The target is a SAM-dependent methyltransferase from Streptomyces, or possibly one domain of it.

Target sequence: MTTNGEAATSGEADAGAAARQRTAARKPTVARERTLAREQTVARERTVAQERTAGRAPGVQPYYARSAEALAERYESLRFETVHEHFLPLLPAAPARVADIGAGTGRDAAALAALGHEVTAVEPVPELRRVARRLHPSPAIRWLADSLPALPRLDGAAGAFDAILLSAVWMHLDAPDRPAAMRRLHTLLAPGGRLLISLRHGPPPEDRRMYDIPAPETVTLATHHDLRPLQQTTATDHLGRDTVHWSSLAFEKERA

Starting nanobody (VHH): QVQLVETGGGLVQAGGSLRLSCAASGNSISNFAMGWYRQAPGKQRELVAAITIFDSLDYADSVQGRFTISRDNAKNAVYLQMNSLTPEDTAVYFCNAHGLPGPGQPRAESYWGQGTQVTVSS

Predicted structure:
Amino acid sequence: MTTNGEAATSGEADAGAAARQRTAARKPTVARERTLAREQTVARERTVAQERTAGRAPGVQPYYARSAEALAERYESLRFETVHEHFLPLLPAAPARVADIGAGTGRDAAALAALGHEVTAVEPVPELRRVARRLHPSPAIRWLADSLPALPRLDGAAGAFDAILLSAVWMHLDAPDRPAAMRRLHTLLAPGGRLLISLRHGPPPEDRRMYDIPAPETVTLATHHDLRPLQQTTATDHLGRDTVHWSSLAFEKERA
Amino acid sequence: QVQLVETGGGLVQAGGSLRLSCAASGNSISNFAMGWYRQAPGKQRELVAAITIFDSLDYADSVQGRFTISRDNAKNAVYLQMNSLTPEDTAVYFCNAHGLPGPGQPRAESYWGQGTQVTVSS
């Protein structure tokens, strides 16, 4: 399954996050509407018909190309340190090897590189990779055309990453893909490495395959795959819809 | 504080080869991710090849299999071997270094050379 490239569509709450996390002063972020994923993807036929029945979209490139520039403008206006404030203390000391899976327009990959890390940025949509390379030219970022759950371009990379970031990616995985992805992510982490997941909650949009996955199910799944929970926080979506909120989930692989 | 100087550019016939060199001074390249970029007239600068602090390699699709990046830490230099050149490879080629954040600096800095012209004629 190719998850859509709905890159991180999140605003992080500011210093008042605790109150928003508890009593839900809900500020809706306008959900990113995907006008016609189906229209543009019909021309890309390898798996498109199966995607409409199975919820996968490896052939949605023209749709994402039309969205990529608008999403880039919006996401590039947000700072990594604000969006992922809860992950900052959990990152390894630089230099380290970090993966950004579902890197989208490259905002987070570029910030991780600026912190001094070697970044492997994984993004299946070529139009998004082109935008990201243009906006964030850095020799510290290696771009891979690949996707969860299998990540075949990372065969041979067992234990390679001190941290793996999934920002706004997990909610695109269907039920059978989630255990496969978690198993793969565990294999790719170095001992003591950390998995960092930003997870969208709220009604799925109609124009794009997305699942409303409870944070406790993700925590249980990670624990079954020998990833110890470190942290879980929630925040409202400052850029839009009252019905959308986010979980920041962190896990650690046992040291050898 | 890191200075980068590119050499080895010039005019070459299509199908030919060139080797670019990037000499670094002021700091050791072993602490940097190093890259070669190019910019053709009227186009944006694009990555050609990179070698990370951990010696992982990355290449633009358009040069994969034709270009090779390498570094020699003893000479404090980075190289780009360019084979099977085509007119589309014509550009100014720049060396780049991306290092670690310094004390009191929250983000790493990038350092650029002045560039060397490569012209590939048909």

The target's site spans a loop from Pro137 to Ala140, strand residues including Arg97, Glu118, Arg142 and Trp143, the helical Ala113 to Leu115 and Arg133, and the loop residues Pro95 and Gly116. Numbering is sequential along each chain, not by an antibody scheme. All structures and binding effects here are computed estimates, not measurements.

The first mutant changes binder Leu57 to Ile in CDR2, and one would expect it to bind much more tightly than the starting design. Leucine only grazes target Arg142 and isoleucine makes no lasting contact, so the contacts do not explain the gain. This becomes the working design.

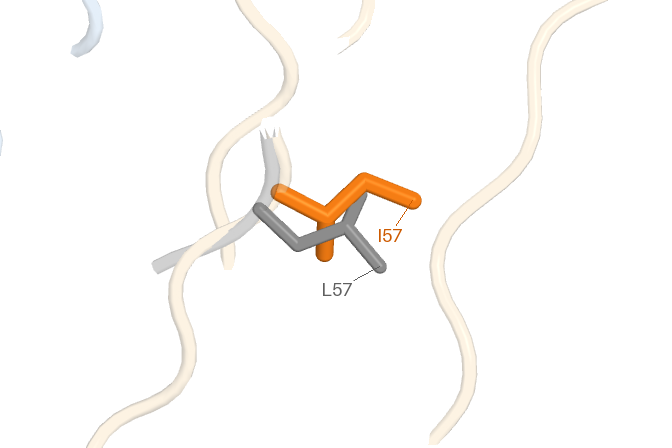
Leu57 to Ile, with no target residue near enough to draw; close-ups show old side chains in gray, new ones in orange and target residues in blue. In every panel, a dashed line is a polar contact in that particular model; a bond that most other predictions lack is treated as absent in the text.

Changing Ile53 to Arg in CDR2 sharply reduces predicted binding. Isoleucine rests against target Pro95, whereas the mutant has no reliable pose. Trading that nonpolar contact for a charge may be costly in this setting, and the edit is dropped.

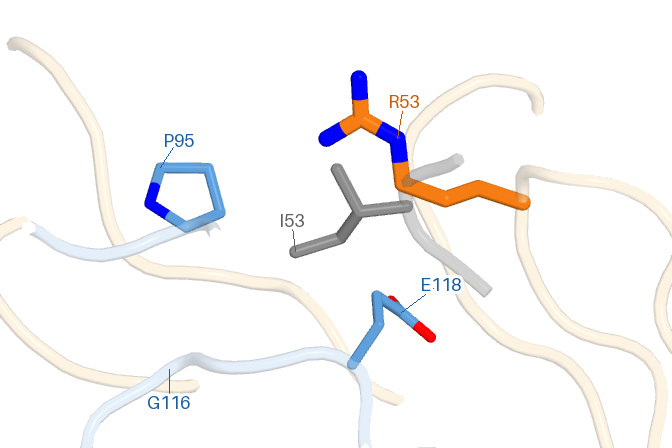
Ile53 to Arg, with target Pro95, Gly116 and Glu118.

Under Asn96 to Ser in CDR3, predicted affinity goes far down. Asparagine lies against target Pro139, which the shorter serine may fail to reach, though the mutant's placement is too uncertain to tell. Asn96 stays.

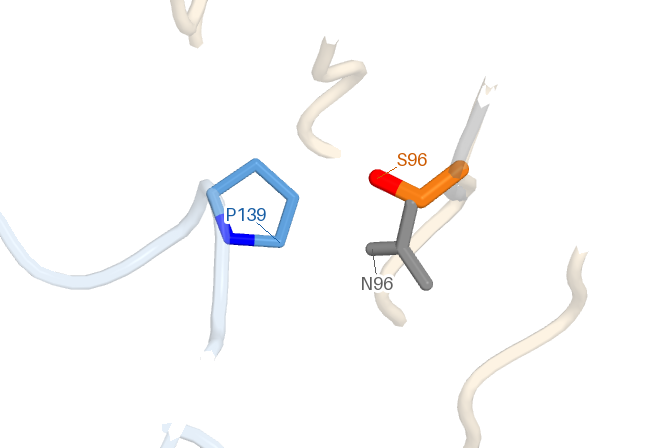
Asn96 to Ser, overlaid on the earlier pose, with target Pro139.

With Phe54 to Trp in CDR2, one would expect much weaker binding than from the working design. Both rings contact target Pro95, Ala96, Arg97 and Glu118, so the contacts leave the loss unexplained. The bulkier ring may fit less comfortably, and it is not kept.

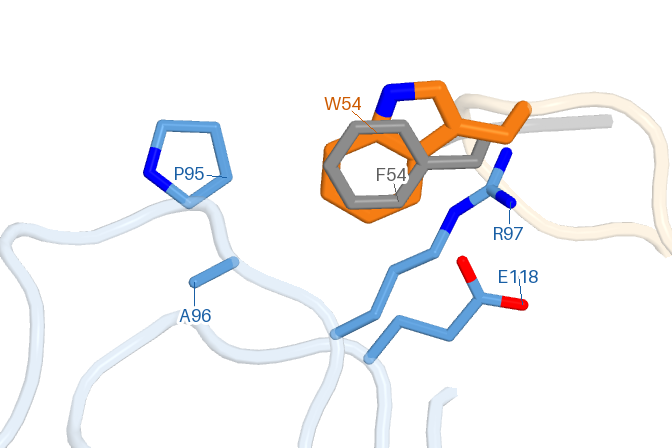
Phe54 to Trp, with target Pro95, Ala96, Arg97 and Glu118.

In this binder, Ala50 to Tyr in CDR2 greatly reduces modelled binding. Alanine's methyl group sits against target Pro139, probably leaving little room for an aromatic ring. The mutant finds no convincing placement, and Ala50 stays.

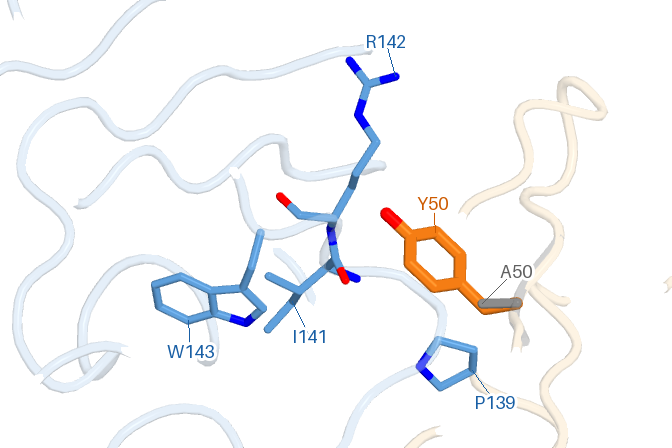
Ala50 to Tyr, overlaid on the earlier pose, with target Pro139 and Ile141 to Trp143.

Under His98 to Leu in CDR3, computed affinity falls steeply. Histidine hydrogen-bonds to the backbone of target Ala113 and nestles against that residue, Pro139 and Ala140. A leucine side chain cannot form the bond, which may be why the pose becomes uncertain. The edit is discarded.

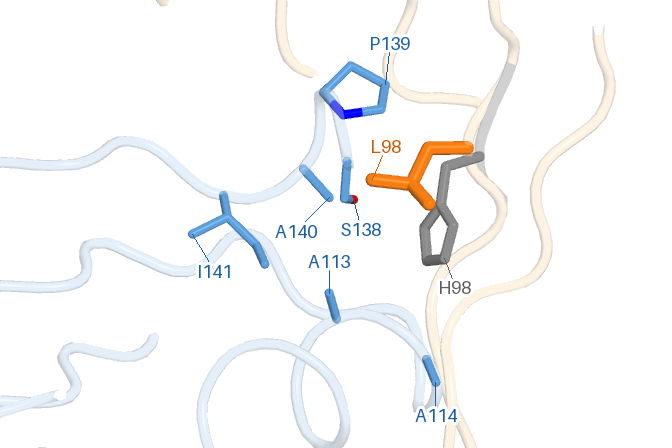
His98 to Leu, overlaid on the earlier pose, with target Ala113, Ala114 and Ser138 to Ile141.

The next mutant pairs Thr52 to Asn in CDR2 with Gly99 to Met in CDR3, and is expected to bind much more weakly. Thr52 hydrogen-bonds to target Glu118, while Gly99 just brushes target Gly116. Asparagine could spoil the bond's geometry, or methionine could crowd the loop. With no dependable pose and no separate tests, neither can be singled out. Both are dropped.

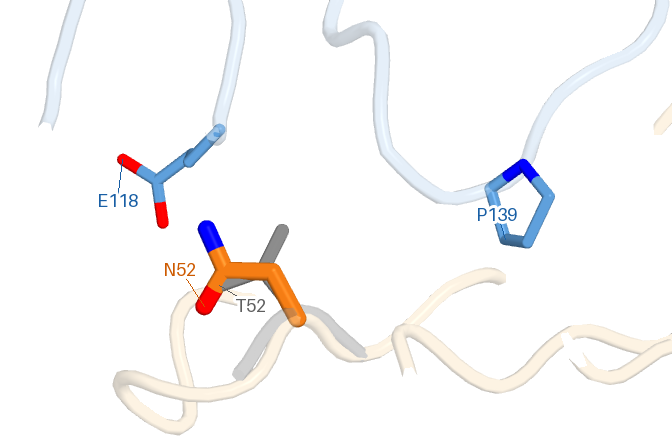
Thr52 to Asn, overlaid on the earlier pose, with target Glu118 and Pro139.

Making Ile53 to Arg and Phe54 to Arg together in CDR2 boosts predicted binding. Arg53 only skims target Pro95 and Glu118. Arg54 gives up the ring's contacts with target Pro95 and Ala96 but still lies along Arg97 and Glu118, forming a salt bridge with the glutamate despite the like charge of Arg97. Since Arg53 alone fares badly, Arg54 appears to rescue it, though Arg54 is not tested alone.

The rest of the interface shifts too. Binder Leu47 settles against target Pro137 and Ser138, and binder Asp58 regains a salt bridge to Arg133 seen in the starting design. Binder Tyr37 loses its hydrogen bond to the Ser138 backbone, Gln44 leaves target Arg134, and Asn96 leaves Pro139. Both arginines join the working design.

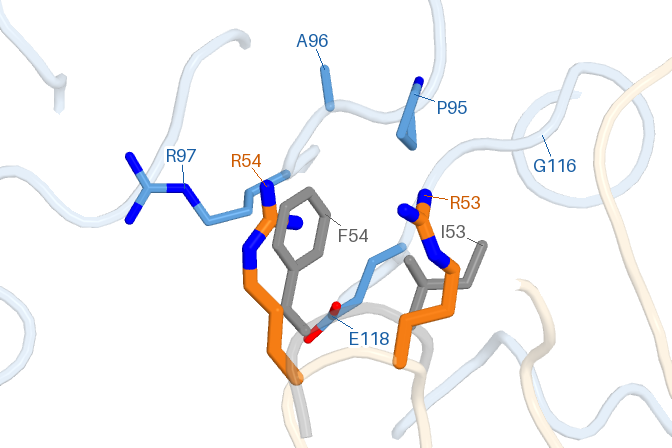
Ile53 to Arg and Phe54 to Arg, with target Pro95, Ala96, Arg97, Gly116 and Glu118.

Under Ala33 to Val in CDR1 plus Ile51 to Phe in CDR2, predicted affinity drops a long way. Ala33 fits against target Pro139 and Ala140, and Ile51 is at the fringe of Pro139. Added bulk at either position could account for the lack of a reliable pose. Neither edit is kept.

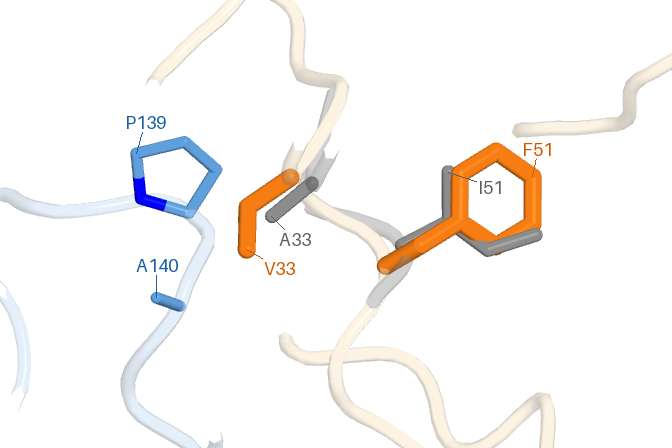
Ala33 to Val and Ile51 to Phe, overlaid on the earlier pose, with target Pro139 and Ala140.

Trying His98 to Leu on the current working design, one would expect far weaker binding. Histidine still bonds to the target's Ala113 backbone and touches Pro139, and leucine again leaves the pose unresolved. The same loss in both backgrounds suggests that the hydrogen bond matters. His98 stays.

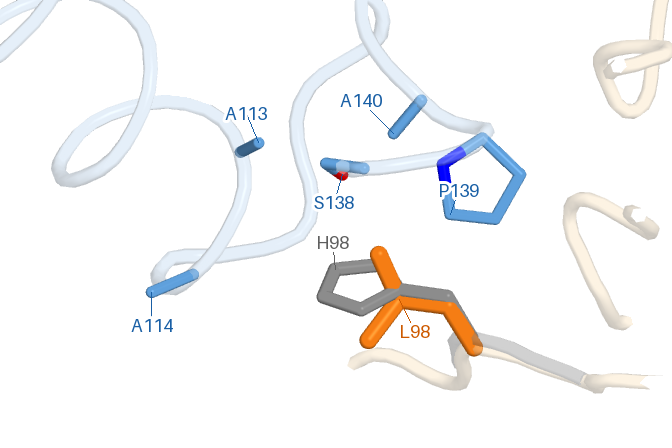
His98 to Leu, overlaid on the earlier pose, with target Ala113, Ala114 and Ser138 to Ala140.

Combining Ala33 to Ile with Arg53 to Trp strongly reduces modelled binding. Isoleucine may crowd target Pro139 and Ala140, where alanine fits, while tryptophan replaces a side chain only loosely touching Pro95 and Glu118. The mutant cannot be placed reliably and either edit could be responsible, so both are dropped.

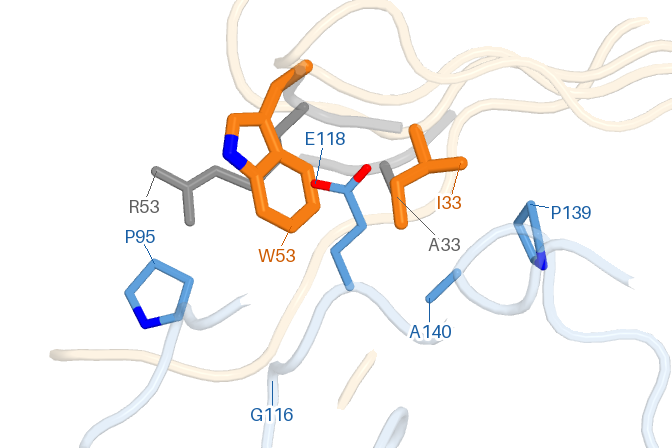
Ala33 to Ile and Arg53 to Trp, with target Pro95, Gly116, Glu118, Pro139 and Ala140.

Under Ile29 to Val in CDR1, Ile57 back to Leu in CDR2, and Pro106 to Thr and Glu109 to Gln in CDR3, predicted affinity goes up. Positions 29 and 109 make no lasting target contact before or after, and position 57 grazes target Arg142 either way. Thr106 brushes target Ala114 as well as the Leu115 that proline brushes. Elsewhere, binder His98 regains contact with Ala140 and binder Arg107 eases off Ala114. These small shifts neither explain the gain nor credit any one edit. All four enter the working design.

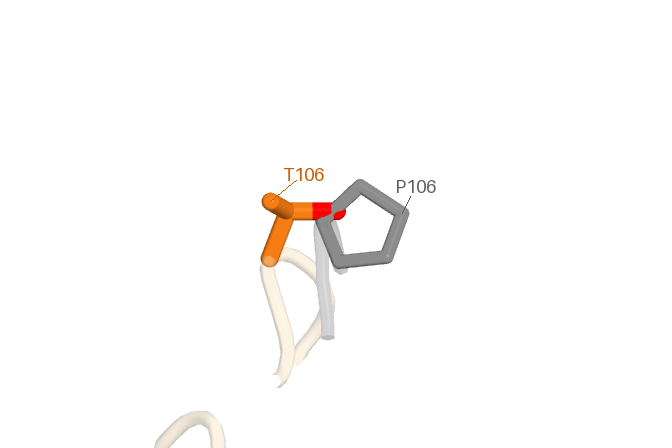
Pro106 to Thr, with no target residue near enough to draw.

A mutant with Ala50 to Lys, Thr52 to Ser and Arg53 to Asn in CDR2, plus Arg107 to Thr in CDR3, is expected to bind far more weakly. Both arginines touch the target only lightly, whereas Ala50 meets Pro139 and Thr52 bonds to Glu118. Lysine in alanine's small space is a plausible cause, but the pose is uncertain and the edits are not separated. None is kept.

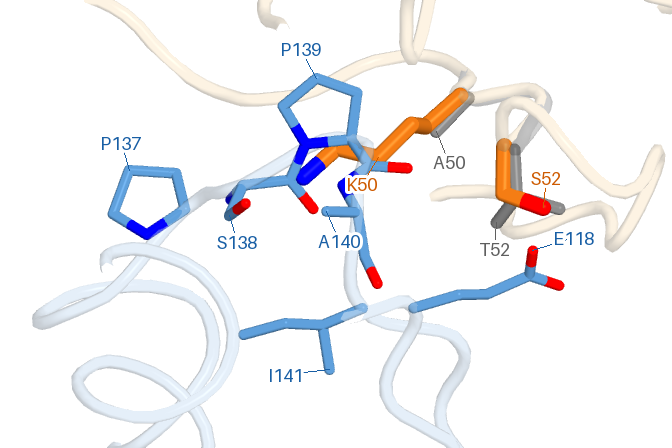
Ala50 to Lys and Thr52 to Ser, overlaid on the earlier pose, with target Glu118 and Pro137 to Ile141.

In this binder, Ala33 to Phe with Ala50 to Ile greatly reduces predicted binding. Both alanines rest on target Pro139, with Ala33 also reaching Ala140. Larger side chains probably block this close approach, and no credible pose emerges. The alanines stay.

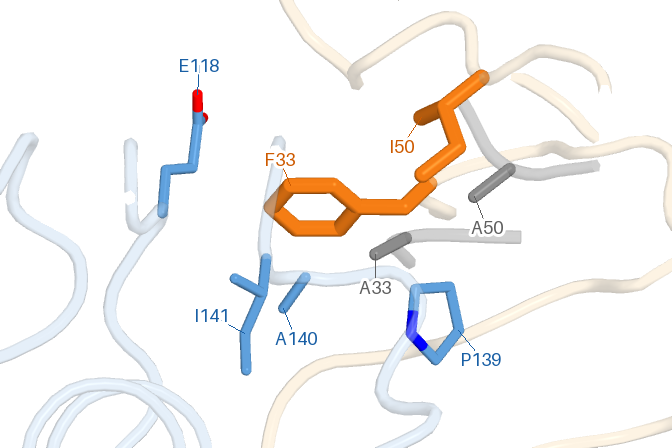
Ala33 to Phe and Ala50 to Ile, with target Glu118 and Pro139 to Ile141.

Under Asp58 to Lys in CDR2, computed affinity goes far down. Aspartate forms a salt bridge with target Arg133, lies against Arg142 and hydrogen-bonds to the Trp143 backbone. Lysine reverses the charge beside those arginines, so repulsion likely explains the unresolved pose. Asp58 stays.

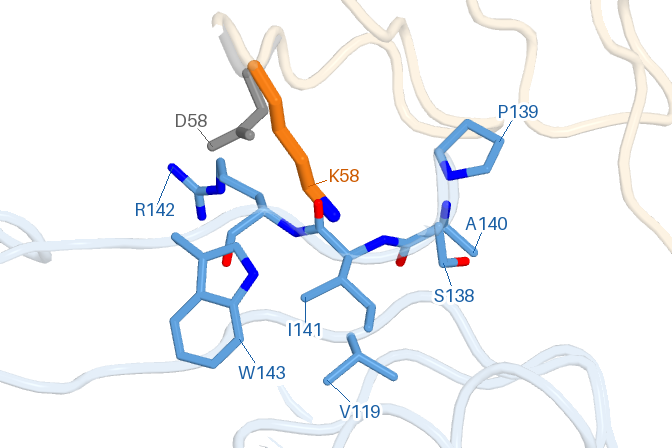
Asp58 to Lys, overlaid on the earlier pose, with target Val119 and Ser138 to Trp143.

The best design overall carries Ile29 to Val, Ile53 to Arg, Phe54 to Arg, Pro106 to Thr and Glu109 to Gln, with Leu57 restored. Its interface is modelled confidently, and it is predicted to bind much more tightly than the starting design.

Final sequence: QVQLVETGGGLVQAGGSLRLSCAASGNSVSNFAMGWYRQAPGKQRELVAAITRRDSLDYADSVQGRFTISRDNAKNAVYLQMNSLTPEDTAVYFCNAHGLPGPGQTRAQSYWGQGTQVTVSS

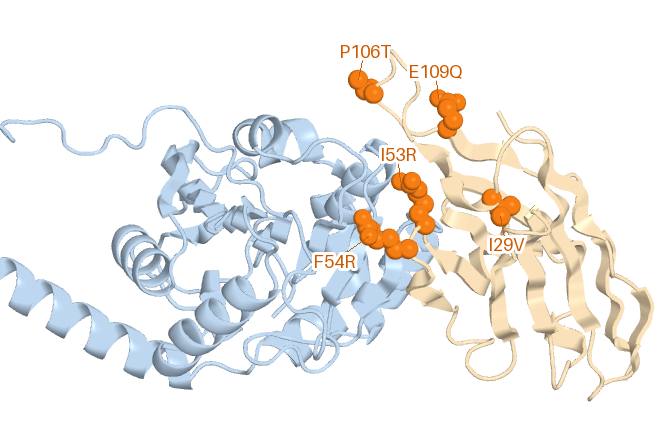
The final complex, with the target in pale blue, the binder in pale orange and side chains that differ from the start as orange spheres.

Against this target, the predictions favor small side chains at binder positions 33 and 50, close against target Pro139, with framework Tyr37 and Leu47 covering Pro137. They favor polar anchors around that patch: His98 for the target's Ala113 backbone, Thr52 for Glu118, and a negative Asp58 for Arg133 and the Trp143 backbone. Binder Arg54, paired with Arg53, suits target Arg97 and Glu118, although its salt bridge does not persist in the final model. In CDR3, Leu100 and Pro101 cover target Pro95, Gly116 and Leu115, and Ala108 bonds backbone to backbone with Ala114, though none of these three is varied.

The predictions disfavor bulk at binder positions 33 and 50, with the caveat that 33 is only edited alongside other positions. They also count against a positive charge at 58, leucine at 98, serine at 96, tryptophan at 54, and Arg53 next to Phe54.